The target is the Ner winged helix-turn-helix DNA-binding domain-containing protein from Rhodobacterales, possibly a single domain of it.

Target sequence: MLDQNRHKEIKRRLRECGTSITQIARDIGKDQSTVTIVSQGHRKSDPIQRAIAERLGTTAEALFPERYKEENG

Starting minibinder sequence: MSEEEKKYLKAEGIVMDDFNDILGSYYEIVLSLSKKEREEFLKKIYDSGKAEVKKNYPQYEERLAKLMLKNIHNMFN

Modelled complex:
């Protein structure tokens, strides 16, 4: 699901932590463009979504609930 | 890591986060275009991004323009 507001907030919070989408891409060996479109909601990637969430001090399930729908038990 | 490289990596992060935001905002549109239309559309985005780098970070123009082409290729292939 596209969520430009969430993406904008992700970028802002990463900057506050002294990092960026580009730095996450470097850290995990993925393309900057791939991390961006996952953050925007154009693509699904478990390793990328977890890496973003980790830097923000949250979980991928909390940050991208529509992609991890079976979180509730 | 040198002070020079730290400055570059910071500029790279700012420039490429903004560039990929713009590129990604057109993700679905670009995928819907013919091969010919896609190439023309992406060239315009590239030219605009390179011009912005020339304006704001002229010392990194060639380096960042090369990275922009790499990101365009990787996003749509």
């Amino acid at each position: 699901m596209l969520d430009q507001n969430r993406h904008k907030e992700i970028k802002r919070r990463l900057r506050e932590c002294g990092t960026s989408i580009t730095q996450i891409a470097r850290d995990i060996g993925k393309d900057q463009s791939t991390v961006t479109i996952v953050s925007q909601g154009h693509r699904k990637s478990d390793p990328i979504q977890r890496a973003i969430a980790e830097r923000l001090g949250t979980t991928a399930e909390a940050l991208f609930p529509e992609r991890y729908k079976e979180e509730n038990g | 890591m040198s002070e020079e490289e730290k400055k570059y990596l910071k500029a790279e992060g700012i420039v490429m986060d903004d560039f990929n935001d713009i590129l990604g905002s057109y993700y679905e549109i670009v995928l819907s275009l013919s091969k010919k239309e896609r190439e023309e559309f992406l060239k315009k985005i590239y030219d605009s991004g390179k011009a912005e780098v020339k304006k704001n970070y002229p010392q990194y123009e060639e380096r960042l323009a090369k990275l922009m082409l790499k990101n365009i290729h990787n996003m749509f292939n």

Every structure and binding outcome described here is a computational prediction, not a measurement.

## Design 1: E12T/Y27N

In the binder's first helix, Glu12 forms a salt bridge with target Arg26 and a hydrogen bond with Gln32, while Tyr27 rests against target Ile37 and His42. Swapping both is predicted to impair binding severely. No reliable complex emerges, so the loss of charge cannot be separated from the loss of the ring.

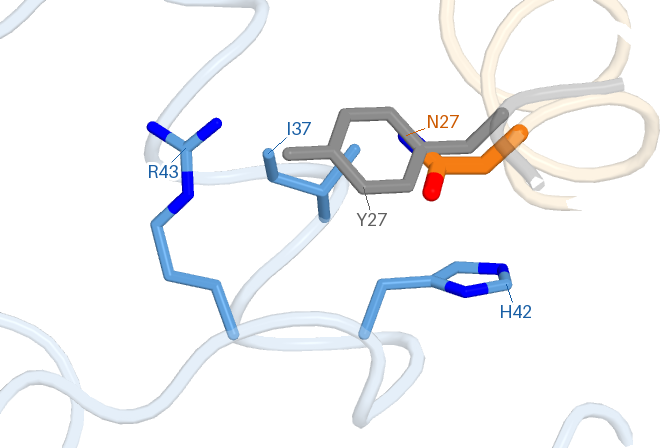
Y27N beside target Ile37, His42 and Arg43, with the old side chain gray, the new one orange and target residues blue. The close-ups each come from a single predicted structure, whose polar contacts are dashed; the text counts only contacts that most of the models share.

## Design 2: N20Q/N74R

Binder Asn20, in helix 1, lies against target Ser33 and Thr36, and Asn74, in helix 3, hydrogen-bonds to target Asp31. These swaps are also predicted to impair binding greatly. The binder's placement becomes uncertain, perhaps because one or both longer side chains fit poorly.

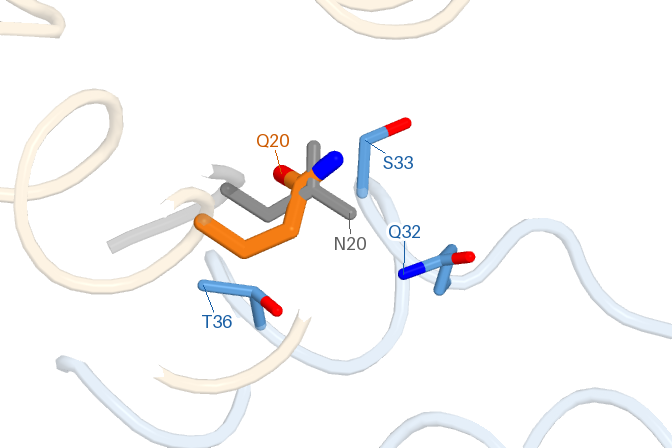
N20Q near target Gln32, Ser33 and Thr36.

## Design 3: N71H

From helix 3, binder Asn71 hydrogen-bonds to target Gln32 and Ser33. Histidine here is predicted to impair binding. It touches both residues and still bonds to the Ser33 backbone, but target Gln32 trades its contacts with binder Glu12 and Met16 for Asn20. The bulkier ring may disturb this closely shared site.

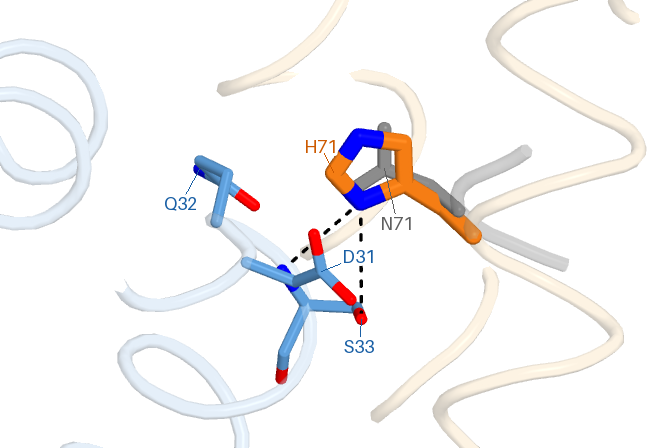
N71H with target Asp31, Gln32 and Ser33.

## Design 4: L67G

Binder Leu67, in helix 3, only grazes target Gln32. Removing its side chain is predicted to leave binding essentially unchanged, and the swap is not kept. Gly67 has no lasting target contact, and binder Asn71 loses its bond to the target Ser33 backbone, suggesting that neither interaction matters much.

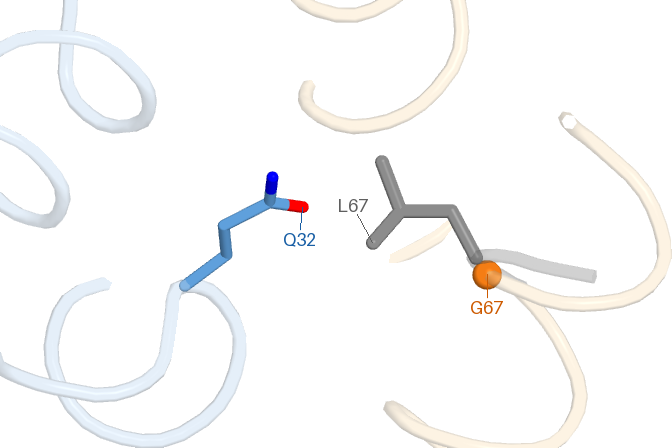
L67G near target Gln32.

## Design 5: L9Q/R38K

Binder Leu9, in helix 1, brushes target Arg26, while Arg38, in helix 2, makes no consistent target contact. The pair is predicted to improve binding, and both swaps enter the parent sequence. Gln9 settles against Arg26, and Lys38 stays off the interface. A polar amide may suit the charged arginine, though neither swap is tested alone.

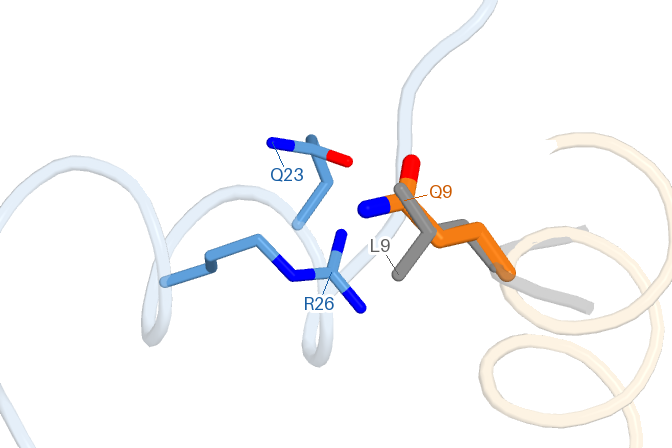
L9Q beside target Gln23 and Arg26.

## Design 6: D21I/G24A

In helix 1, binder Asp21 hydrogen-bonds to target His7 and forms a salt bridge with Lys11. The backbones of binder Asp21 and Gly24 bond to target Gln40 and His42, respectively. The double swap is predicted to impair binding. Those backbone bonds survive, but Ile21 merely leans on Lys11, and binder Glu28 loses its bond to His42. Placing a hydrocarbon where a carboxylate met polar partners is a likely cost.

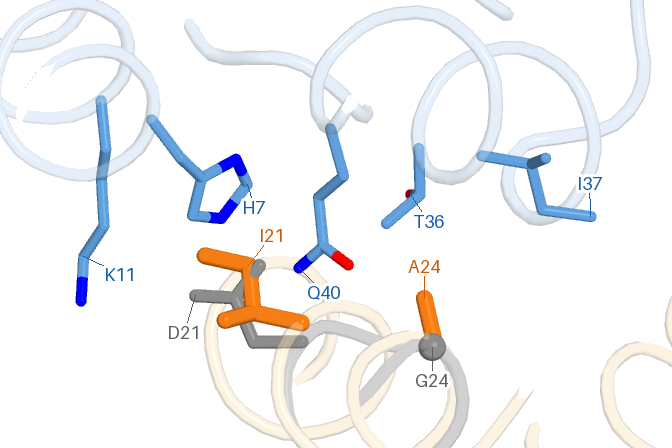
D21I/G24A with target His7, Lys11, Thr36, Ile37 and Gln40.

## Design 7: E28K/N71S

Binder Glu28, in helix 1, hydrogen-bonds to target His42, and Asn71 bonds to target Gln32 and Ser33. Together the swaps are predicted to improve binding, and both join the parent sequence. The new residues touch the target only lightly. However, binder Lys70 gains a salt bridge with target Asp31, and Asn74 gains bonds to target Ser33 and Thr34. A small residue at 71 may let helix 3 settle differently, although Lys28 could also contribute.

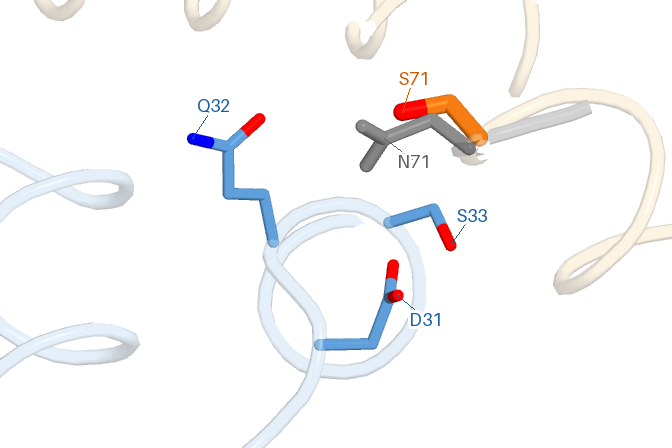
N71S with target Asp31, Gln32 and Ser33.

## Design 8: E12N/D17N

Binder Glu12 contacts target Thr22, Arg26 and Gln32. Further along helix 1, Asp17 hydrogen-bonds to the target backbone at Ile21 and Thr22, and to the Thr22 side chain. Replacing both acids is predicted to impair binding sharply. Asn12 keeps only the Gln32 bond, and Asn17 just reaches target Lys11. Neutral amides cannot form salt bridges and accept hydrogen bonds less strongly than carboxylates, which may explain the loss.

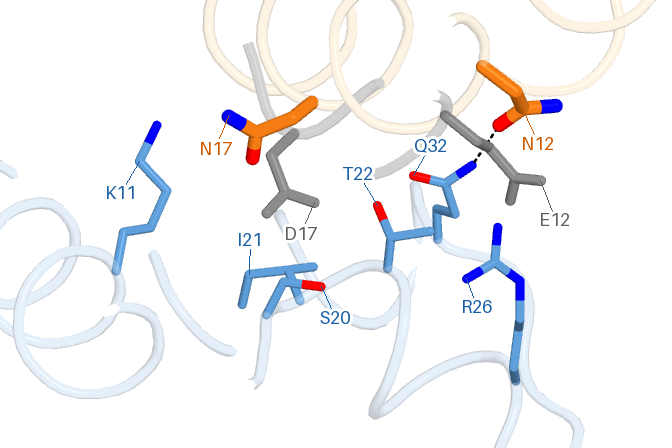
E12N/D17N with target Lys11, Ile21, Thr22, Arg26 and Gln32.

## Design 9: E12D/N74P

Binder Glu12 spans target Thr22, Arg26 and Gln32, while Asn74 bonds to target Asp31, Ser33 and Thr34. This combination is predicted to impair binding heavily. The shorter Asp12 retains only the Arg26 salt bridge, and Pro74 sits against Asp31 without hydrogen bonds. Reach may matter at 12, and proline may also distort helix 3.

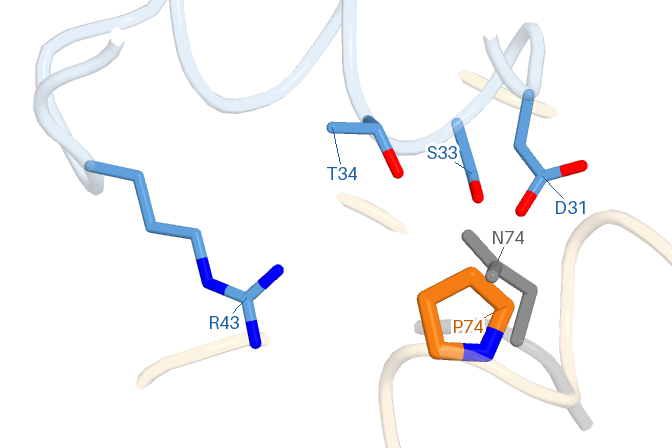
N74P near target Asp31, Ser33, Thr34 and Arg43.

## Design 10: M16F/N74G

Binder Met16, in helix 1, rests on target Gln32, and Asn74 bonds to the nearby Asp31, Ser33 and Thr34. The swaps are predicted to impair binding by a wide margin. Phe16 scarcely meets Gln32, and Gly74 offers only a backbone bond to target Arg43. Binder Glu12 and Asp17 also lose hydrogen bonds. Either the rigid ring or the missing amide could unsettle the interface.

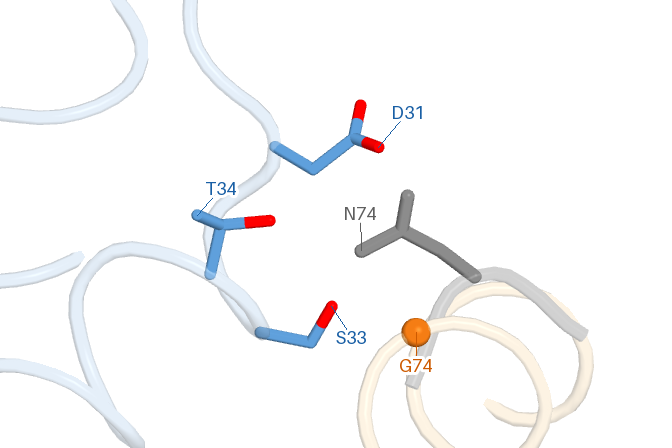
N74G with target Asp31, Ser33 and Thr34.

## Design 11: D21Y/G24F

Binder Asp21 engages target His7, Lys11 and Gln40, and the Gly24 backbone bonds to target His42. Aromatic residues at both positions are predicted to impair binding drastically. No dependable arrangement is found. The rings probably crowd a close approach to the target, besides removing the charge that pairs with Lys11.

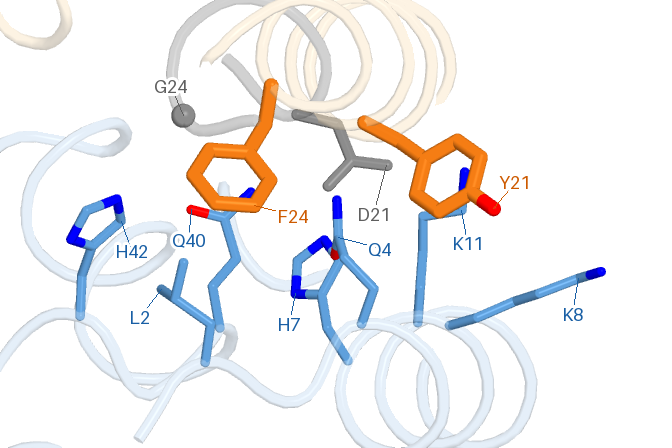
D21Y/G24F near target His7, Lys11, Gln40 and His42.

## Design 12: G13H

Binder Gly13, in helix 1, makes only glancing contact with target Ser20 and Thr22. The swap is predicted to impair binding. His13 bonds to Thr22, but binder Gln9, Glu12 and Asp17 lose their packing against target Arg26, Thr22 and Ile21, respectively. The ring seems to gain its bond at its neighbors' expense.

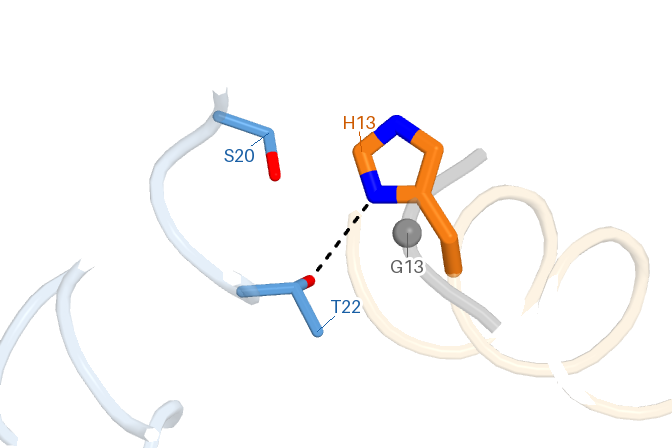
G13H beside target Ser20 and Thr22.

## Design 13: E12N/N20E

Binder Glu12 holds the salt bridge to target Arg26, and Asn20 lies against target Ser33 and Thr36. Changing both is predicted to impair binding profoundly. With no trustworthy complex to inspect, the missing charge at 12 and the longer, charged residue at 20 are both plausible causes.

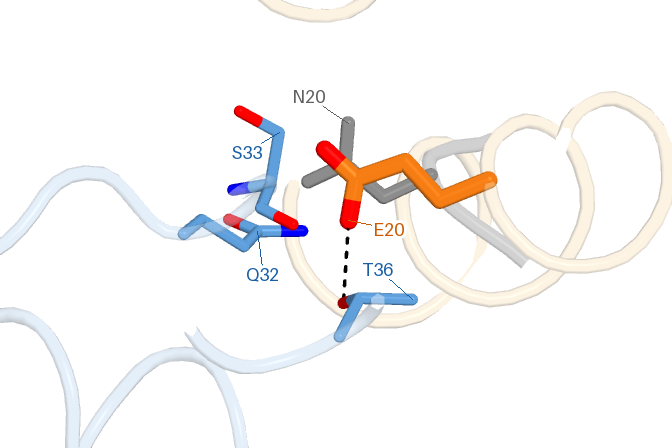
N20E near target Gln32, Ser33 and Thr36.

## Design 14: Q9L/Y27T

Binder Gln9 rests on target Arg26, while Tyr27 covers target Ile37 and His42 and here also bonds to Arg43. This design is predicted to impair binding. Leu9 still lies against Arg26, but Thr27 only skims His42, and binder Glu12 loses its bond to target Gln32. The lost aromatic surface is a likely cause, though restoring leucine may contribute.

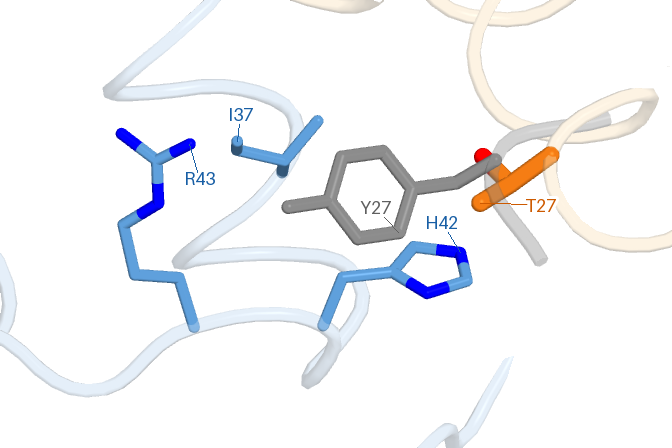
Y27T with target Ile37, His42 and Arg43.

## Design 15: D17E/K70Y

Binder Asp17 bonds to target Ile21 and Thr22, and Lys70, in helix 3, pairs with target Asp31. These swaps are predicted to impair binding. Glu17 leaves its site for target Lys11, Tyr70 meets Asp31 without a salt bridge, and binder Glu12 and Met16 lose Gln32. Since glutamate preserves the charge, length appears to matter at 17, although the effect of Tyr70 is not isolated.

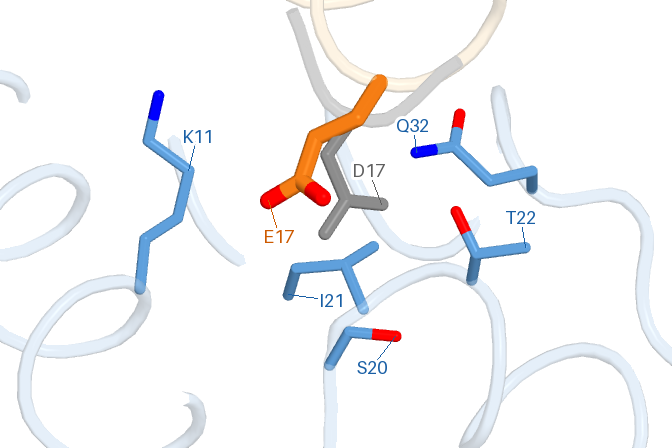
D17E with target Lys11, Ser20, Ile21, Thr22 and Gln32.

## Design 16: G13N

Binder Gly13 lies at the fringe of target Ser20 and Thr22. Asparagine here is predicted to improve binding greatly, and this design becomes the parent sequence. Asn13 nestles against Thr22 and hydrogen-bonds to target Gln23 and Arg26, while the backbone of binder Asp17 gains a bond to Thr22. A compact amide apparently fits where histidine does not. The gain comes even though binder Lys70 loses its salt bridge and Asn74 its bonds to target Ser33 and Thr34.

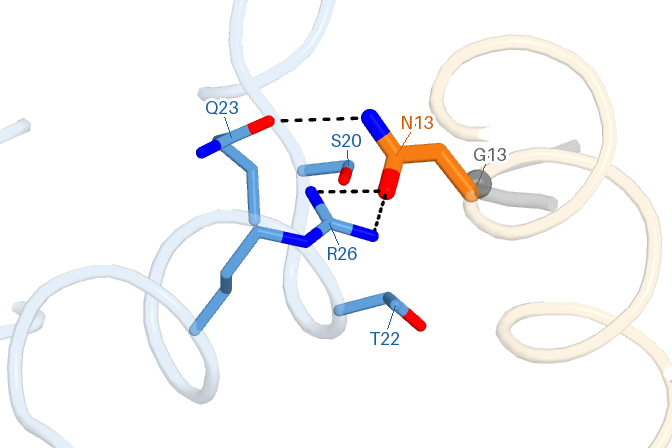
G13N with target Ser20, Thr22, Gln23 and Arg26.

## Design 17: E12D/D17A

Binder Glu12 reaches target Thr22, Arg26 and Gln32, while Asp17 is hydrogen-bonded to Thr22. Shortening both is predicted to impair binding severely. Asp12 and Ala17 make only faint contacts, and binder Asn13 loses its bond to target Gln23. The two acids probably help hold this stretch of helix in place.

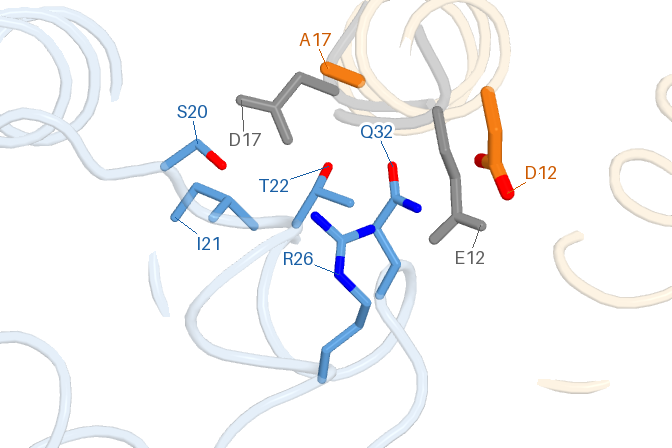
E12D/D17A with target Ser20, Ile21, Thr22, Arg26 and Gln32.

## What the target wants

The best sequence is design 16, which carries L9Q/G13N/E28K/R38K/N71S. It has a confidently modelled interface and is predicted to bind far better than the starting design.

Final sequence: MSEEEKKYQKAENIVMDDFNDILGSYYKIVLSLSKKEKEEFLKKIYDSGKAEVKKNYPQYEERLAKLMLKSIHNMFN

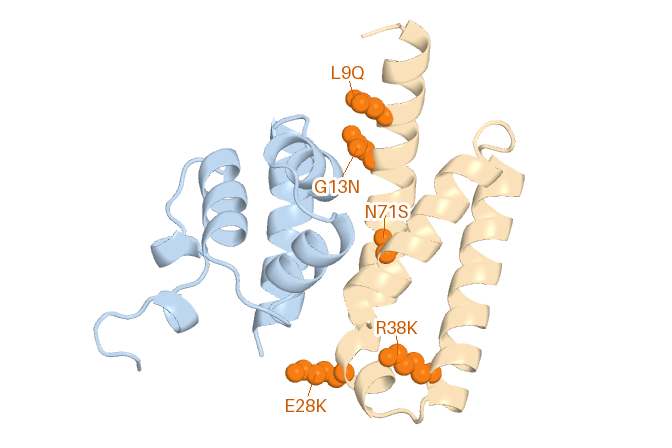
The final complex, with the target pale blue, the binder pale orange and side chains that differ from the start as orange spheres.

The predictions favor an interface carried mainly by binder helix 1, with polar side chains of well-matched length. Glu12 supplies a long acid for target Arg26 and Gln32, Asn13 a compact amide for Thr22, Gln23 and Arg26, Asp17 a short acid for Thr22, and Asp21 an acid for His7 and Lys11. Around these, the favored binder has flexible Met16 against target Gln32, modest Asn20 against Ser33 and Thr36, tiny Gly24 beside His42, and aromatic Tyr27 over Ile37 and His42. In helix 3, binder Asn74 bonds to target Asp31, Met75 rests on target Ser33 and Ile37, and the Leu67 side chain appears dispensable.

The predictions argue against histidine at binder positions 13 and 71. Less directly, because these swaps come in pairs, they discourage neutralizing or resizing the acids at 12, 17 and 21, enlarging 20 or 24, placing a ring at 16, shrinking Tyr27 and replacing Asn74.